The target is an S24 family peptidase from Pseudomonas, possibly just one domain of it. The binder, an antibody Fv, sits on a loop bearing two arginines and on the neighbouring hydrophobic and acidic surface.

Target: MDFQVLLLNMLPPLSLDEMVGLREPSRWLVRAEGDSLKNIGIFDRDVMVVCKALEPIDGDVVVVCIGPDFVAKQYCERLGRSPLLLAHNPDFPNIEVGDWEEIELWGVVLYNLHKVSR

Starting design: VH: QVQLVQSGAEVKKPGASVKVSCKASGYTFTNGEYNWVRQATGQGLEWMGGMNLVLGTTGYAQKFQGRVTMTTNTAISTAYMELSSLRSEDTAVYYCVRFDIRIAGGPFEETTVPWGQGTLVTVSS VL: QSVLTQPPSASGTPGQRVTISCSGSSSNFGKGVVSWYQQLPGTAPKLLIYSNNKRPSGVPDRFSGSKSGTSASLAIGGLQSEDEADYYCAADDPSRPLGLVFGGGTRLTVL

Folding the sequences together gives this model.
Amino acid sequence: MDFQVLLLNMLPPLSLDEMVGLREPSRWLVRAEGDSLKNIGIFDRDVMVVCKALEPIDGDVVVVCIGPDFVAKQYCERLGRSPLLLAHNPDFPNIEVGDWEEIELWGVVLYNLHKVSR
Amino acid sequence: QVQLVQSGAEVKKPGASVKVSCKASGYTFTNGEYNWVRQATGQGLEWMGGMNLVLGTTGYAQKFQGRVTMTTNTAISTAYMELSSLRSEDTAVYYCVRFDIRIAGGPFEETTVPWGQGTLVTVSS
Amino acid sequence: QSVLTQPPSASGTPGQRVTISCSGSSSNFGKGVVSWYQQLPGTAPKLLIYSNNKRPSGVPDRFSGSKSGTSASLAIGGLQSEDEADYYCAADDPSRPLGLVFGGGTRLTVL
Repeated sequence: MDFQVLLLNMLPPLSLDEMVGLREPSRWLVRAEGDSLKNIGIFDRDVMVVCKALEPIDGDVVVVCIGPDFVAKQYCERLGRSPLLLAHNPDFPNIEVGDWEEIELWGVVLYNLHKVSR
Repeated sequence: QVQLVQSGAEVKKPGASVKVSCKASGYTFTNGEYNWVRQATGQGLEWMGGMNLVLGTTGYAQKFQGRVTMTTNTAISTAYMELSSLRSEDTAVYYCVRFDIRIAGGPFEETTVPWGQGTLVTVSS
Repeated sequence: QSVLTQPPSASGTPGQRVTISCSGSSSNFGKGVVSWYQQLPGTAPKLLIYSNNKRPSGVPDRFSGSKSGTSASLAIGGLQSEDEADYYCAADDPSRPLGLVFGGGTRLTVL
């Protein structure tokens, strides 16, 4: 099936803030820097909507703190072991959750706003 | 059905080596982590090491560092554990254990953590 | 290096609820998960609980797990004679790549 487009402005009024839940106190806007997740469609300068109130589940993109740095990874479950954090970019390391003393799970990325042109 | 089938029991003399195999059937072999756990008679479970084929990482317990080598042969879906410089206290049942790893957001291939049937290694003079 | 401490034995009568404790450290129990294994006499271990409190398919709901701070617990409700087995907790050992550590095991006797 080829790519198709649905025109959303033909529906009841839609607020972007309401659609992405920006009024909720757990929601934060975070700007992506660098290319570590380009292979899953998150590019340098993208704006992500992050929820700090969610526990990650398998497949989520998460923001983690490693020392002073905030980085985005994909949360990948291992059945019977602690999860992995995947970069989805061969230039950046994958991380095992079991080594967490200097790593903090900060939030779950729910949406990514990518400016395609201009 | 997914299975881990290990090689048969072995009797070794002190100072020899043993290599135990673990054939994994019904899995995508490379989407897993293959661990080895031993258990002496009447004793608890002791982790020896593992290979994570998604991370490309191998880890060994400190107690076995320098004596244990873990390898795989992907063409025949088989993991191996080799323990050298055997002593009588190495007499134990050796188990392989597979931890499934979800790749690219797909479902797990397995609903539990399978263990092989165990391989008795006896070290005696 | 890492040690998970379990009581060496536990007992109960049919129908009772029994709990088995597992004590670790902040390095084992921080952001990592705990799993529990049952070993019936003469058999390989079998997964009972993963990710602290989840049951794999085929494990009765009378088995439950929890983790809080540096402690984890396995609860067995409605105790049955076939529950007589050794029980092991397991957690990550961050001192080694891919590190895994088992508790010393608890032998459960059903009276």

The structures are computed, and every verdict reflects a prediction about the interface rather than a measured affinity. Binder residues carry HC or LC for heavy or light chain, and bare residue names belong to the target. Numbering runs sequentially along each chain, not by an antibody scheme.

We begin with LC L98N in CDR-L3, where the leucine hydrogen-bonds to R81 through its backbone. The variant is a better predicted binder and becomes the running best. Asparagine keeps that bond, while HC E33 gains contact with R78 and LC P94 with G98. A polar side chain may suit these charged surroundings better.

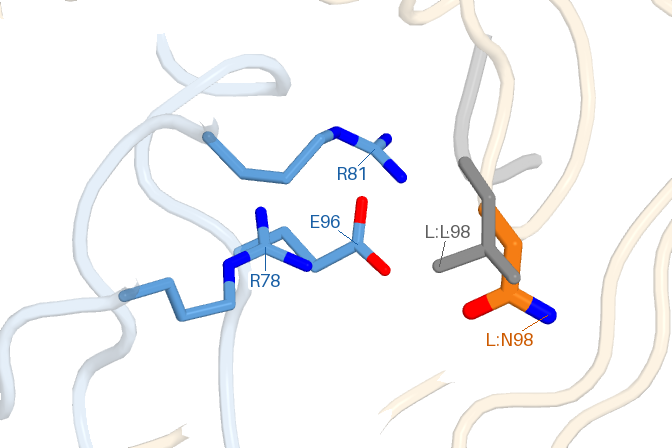
LC L98N near R78, R81 and E96, with the old side chain gray, the new one orange and target residues blue. In every panel, a dashed line is a polar contact in that particular model; the text goes by what most predictions agree on, which may be fewer bonds.

Next come HC D100E, LC G32L and LC V33H. The aspartate pairs backbones with L79, the glycine grazes S82, and the valine lies against R81 and S82. Computed binding goes up, and all three are kept. The backbone pairing survives, LC L32 reaches V97, LC H33 rests on S82 and P83, and LC K31 gains bonds to the W100 and I103 backbone. A closer fit of CDR-L1 probably outweighs the lost bonds to G80 and S82.

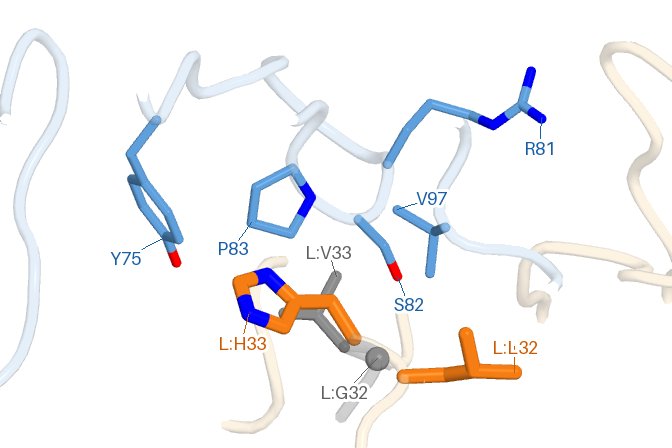
LC V33H and G32L with Y75, R81, S82, P83 and V97.

LC L32I, H33V and P94I replace the residues touching V97, S82/P83 and G98, respectively. Predicted affinity decreases. Although LC I94 adds contact with E101, LC I32 loses V97 and LC V33 loses P83. The branched replacements in CDR-L1 may lack the reach.

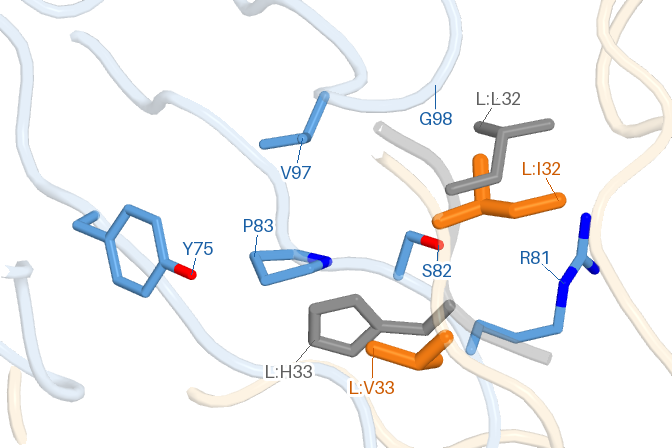
LC H33V and L32I amid Y75, R81, S82, P83, V97 and G98.

In CDR-H3, HC F99Q, F108Y and E110I change a ring against G80 and R81, another along E77 to L79, and a glutamate skimming L79. Computed binding is about level, so the running best stands. HC Q99 hydrogen-bonds to the G80 backbone and HC Y108 to E77, perhaps only offsetting the packing they give up.

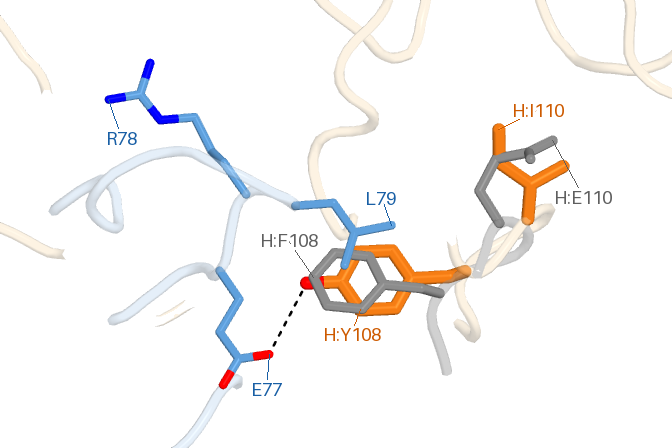
HC F108Y and E110I beside E77, R78 and L79.

HC F108H alters the ring along E77 to L79 again, joined by LC D92L at a salt bridge to R78 and R81, and LC N98D at backbone bonds to R81 and E96. This is a far poorer predicted binder, with no reliable placement on the target. Removing the acid that meets both arginines is a plausible cause, though it is not tested alone.

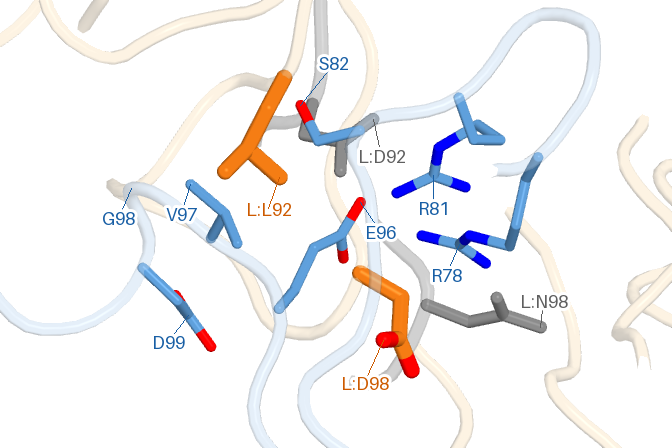
LC D92L and N98D by R78, R81, S82 and E96 to D99.

The following variant combines HC F99H, HC A104G and LC N28T. The old residues respectively lie on G80 and R81, brush D58 and Q74, and touch G98 and E101. The set is predicted to improve binding and is carried forward. Histidine keeps the ring's contacts, the glycine makes no lasting ones, and LC T28 and LC L32 both settle against W100. Covering that tryptophan may help, as may the restored bond from LC S35 to G80.

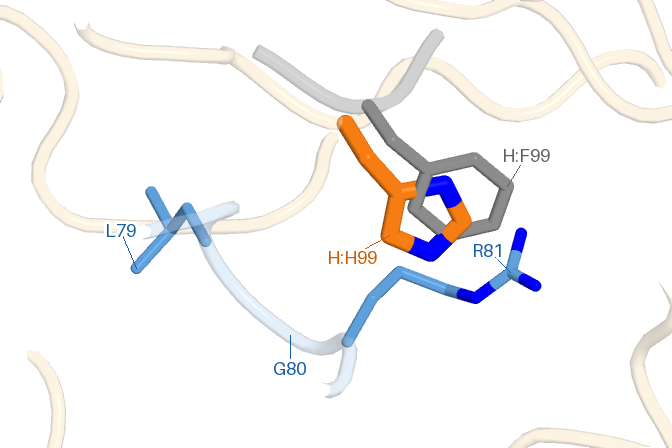
HC F99H against L79, G80 and R81.

HC N52Y enlarges a residue just reaching R78 and L84, HC I101G removes a side chain resting on both, and LC L32T changes the leucine on W100. Computed binding goes down. The tyrosine takes over R78 and L84, but LC T32 leaves W100 and HC R102 loses its backbone pairing with E77. One new ring apparently cannot repay these losses.

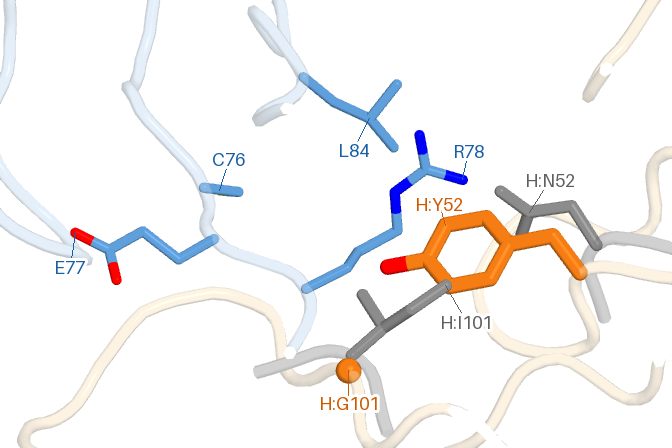
HC I101G and N52Y around C76, E77, R78 and L84.

With HC V54L, I103K and F108I, the valine has no persistent contact, the isoleucine grazes C76 and H88, and the phenylalanine spans E77 to L79. The result is expected to be a stronger binder and takes over as the running best. HC L54 and HC K103 only brush L86 and D58, and HC I108 has no stable contact. HC G104 gains a backbone bond to D58, so CDR-H3 may sit better, but the contacts explain little of the gain.

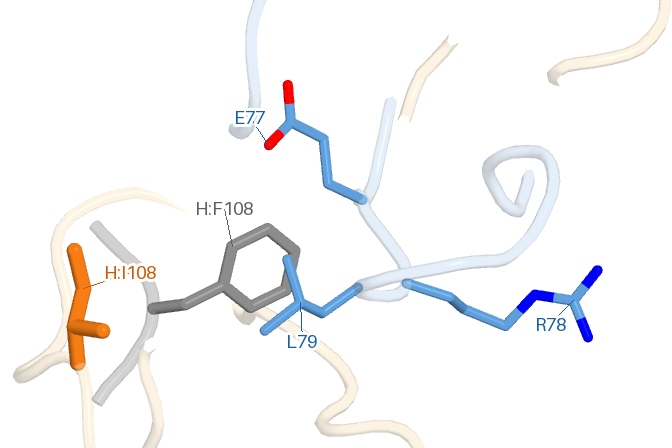
HC F108I next to E77, R78 and L79.

HC E33Y replaces the other acid bridging R78 and R81, alongside HC I101Q on R78 and LC N98E at the backbone bond to R81. Predicted affinity decreases sharply. The tyrosine bonds to R81, the glutamine stays on R78, and LC E98 forms a salt bridge with R78, yet the Fv shifts and LC K31 loses its bridge to E104. Where the negative charge sits seems to matter.

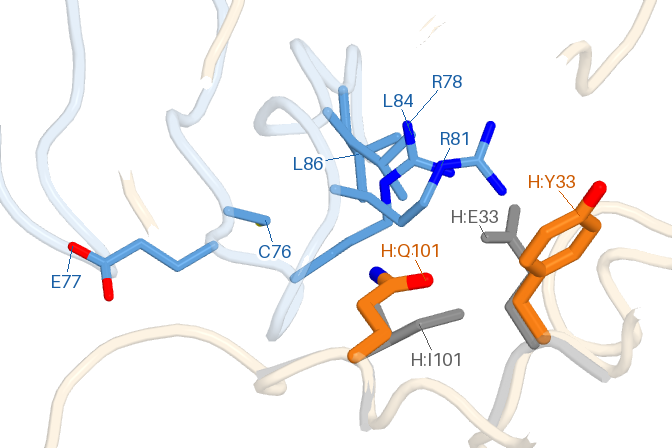
HC I101Q and E33Y with C76, E77, R78, R81, L84 and L86.

LC S35K, P94W and N98P change residues that bond to the G80 backbone, touch V97 and bond to R81. Computed binding falls steeply, and no convincing complex emerges. Lysine near the arginines, a bulky tryptophan or a proline constraining CDR-L3 could each be responsible.

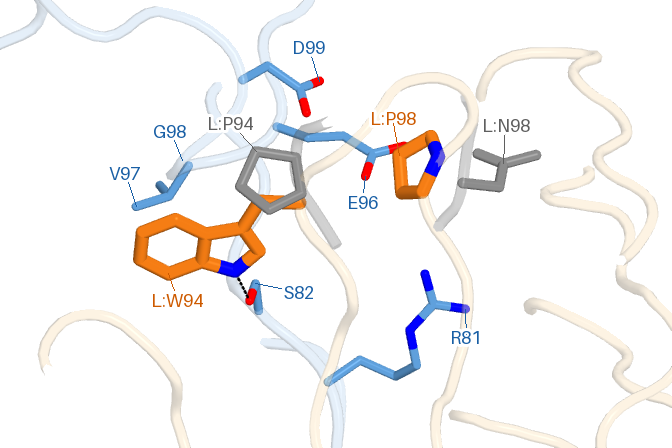
LC P94W and N98P near R81, S82 and E96 to D99.

Then come HC L55Y, on L84 and L86, LC S35N, at the G80 backbone, and LC Y50V, a framework position against L79. The variant is expected to be a much weaker binder, and its position on the target is uncertain. Resizing side chains on both flanks of the loop may spoil the fit.

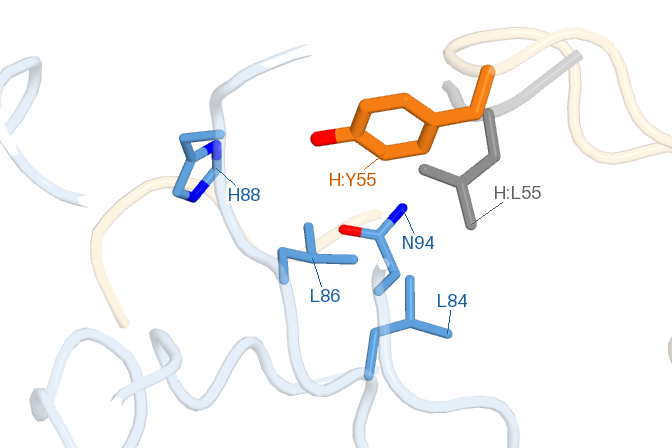
HC L55Y, overlaid on the earlier design's pose, with L84, L86, H88 and N94.

HC E33D shortens the acid at R78 and R81, and HC K103T replaces a lysine skimming D58. LC K31G removes a side chain that lies on W100, bonds to the W100 and I103 backbone, and bridges to E104. Together they are predicted to impair binding. Aspartate keeps both salt bridges and threonine stays peripheral, whereas glycine forfeits the whole lysine network, making it the likeliest cause.

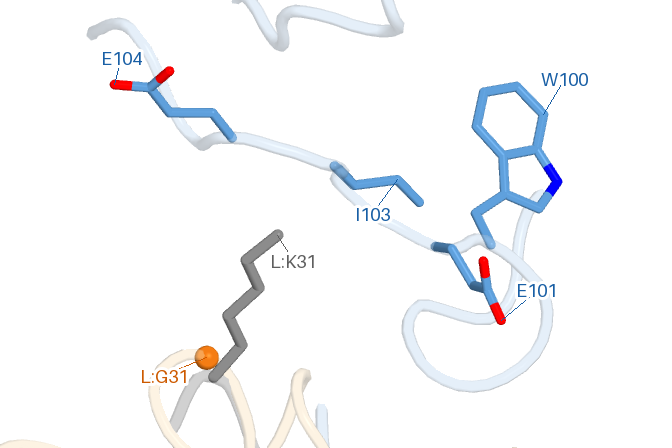
LC K31G opposite W100, E101, I103 and E104.

HC G105K, LC Y50K and LC G99R put positive charges in place of a glycine grazing D58, the tyrosine on L79 and a glycine whose backbone bonds to R81. This is a poorer predicted binder. LC K50 trades L79 for a salt bridge to E77, LC R99 keeps the backbone bond, and HC K105 finds no partner, while HC G104 loses D58. Added positive charge near the arginines may also cost something.

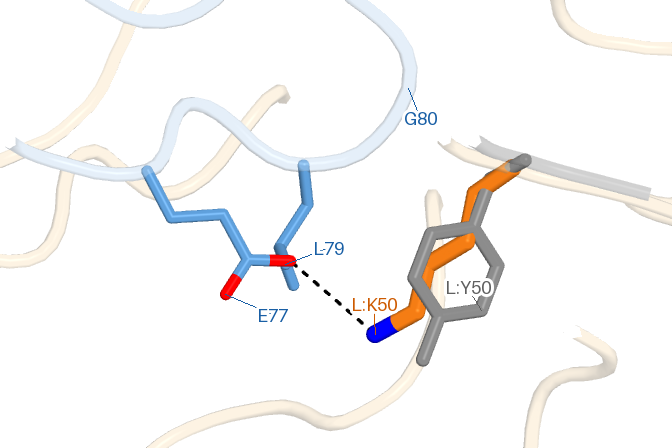
LC Y50K alongside E77, L79 and G80.

HC L54F, on its own, enlarges a leucine that just reaches L86. Predicted affinity is essentially unchanged, and the leucine stays. The ring lies on L86, but HC L55 loses that contact, so one residue seems simply to substitute for its neighbour.

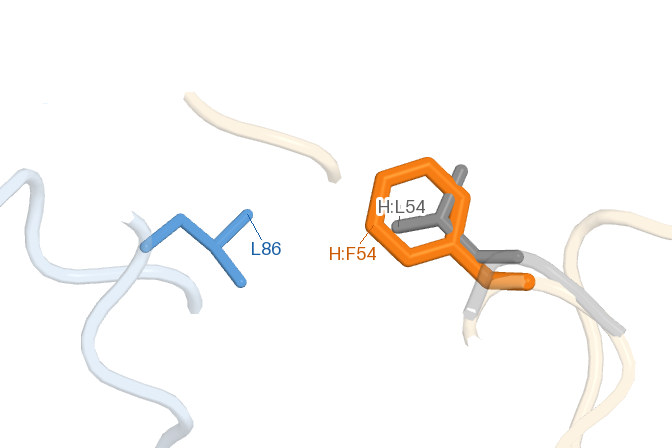
HC L54F beside L86.

HC H99E and LC L100E introduce acids at residues resting on R81, while LC D92Q neutralizes the aspartate that engages R78, R81, S82 and V97. Computed binding goes down markedly. LC E100 bridges to R81 and HC E99 bonds to the loop's backbone, but LC Q92 loses both arginines and HC E100 no longer pairs with L79. Again, acids elsewhere appear not to replace the original.

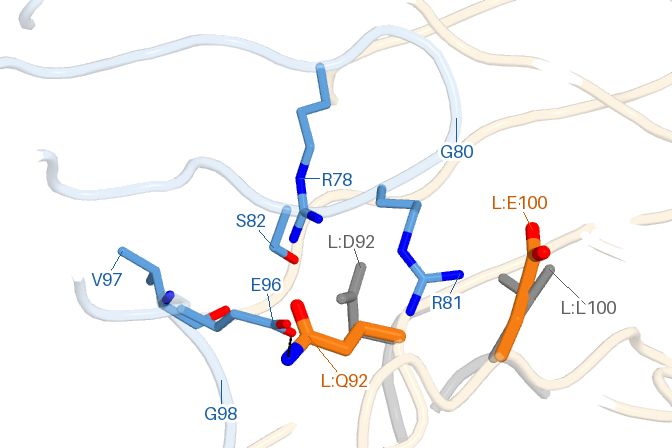
LC D92Q and L100E among R78, G80 to S82 and E96 to G98.

HC L54I, HC E100R and LC P94D change residues that brush L86, pair backbones with L79 and touch V97. The swaps are predicted to impair binding severely. HC R100 keeps the pairing, but HC I54 drops out of contact, LC D94 moves to G98, and HC L55 and LC L32 lose L86 and W100. The charge reversal and lost proline may unsettle the loops, though the contacts only partly explain so large a drop.

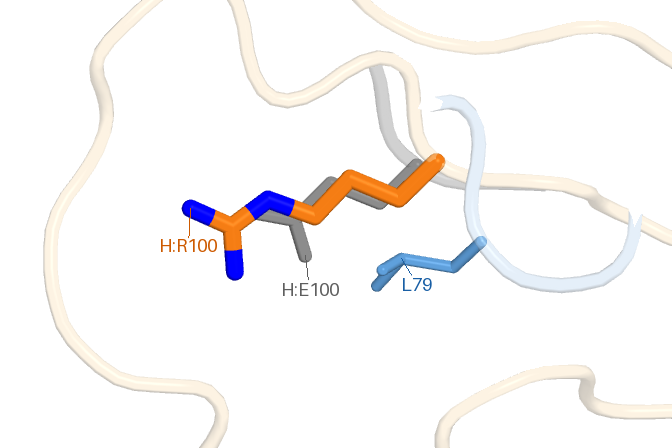
HC E100R next to L79.

The best design overall carries HC V54L, F99H, D100E, I103K, A104G and F108I, with LC N28T, G32L, V33H and L98N. It is a far better predicted binder than the start, with moderate confidence in its modelled interface.

Final design: VH: QVQLVQSGAEVKKPGASVKVSCKASGYTFTNGEYNWVRQATGQGLEWMGGMNLLLGTTGYAQKFQGRVTMTTNTAISTAYMELSSLRSEDTAVYYCVRHEIRKGGGPIEETTVPWGQGTLVTVSS VL: QSVLTQPPSASGTPGQRVTISCSGSSSTFGKLHVSWYQQLPGTAPKLLIYSNNKRPSGVPDRFSGSKSGTSASLAIGGLQSEDEADYYCAADDPSRPNGLVFGGGTRLTVL

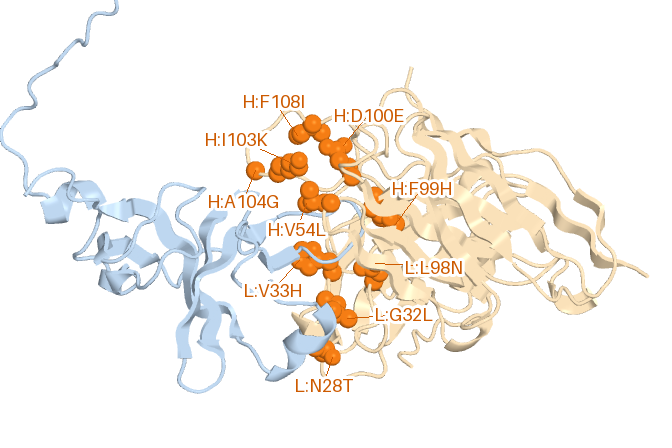
The final complex, with the target pale blue, the binder pale orange and side chains that differ from the start as orange spheres.

Most swaps come in groups, so individual preferences remain inferences. The predictions favor acids at HC 33 and LC 92 facing R78 and R81. Around them, they favor backbone hydrogen bonds from HC 100, 102 and 104 to L79, E77 and D58, and from LC 98 and 99 to R81. At LC 98, asparagine does better than leucine, and a small serine at LC 35 suits G80.

On the flanks, they favor hydrophobic cover from HC L55 on L84 and L86, HC I101 on R78 and LC Y50 on L79. CDR-L1 does best with histidine at LC 33 on S82 and P83, leucine at LC 32 and threonine at LC 28 against W100, and lysine at LC 31 reaching E104.

The predictions argue against relocating the two acids, adding positive charge around the arginine loop, trimming the CDR-L1 side chains or replacing LC P94. A new salt bridge or aromatic contact offers little when it displaces one the interface already has.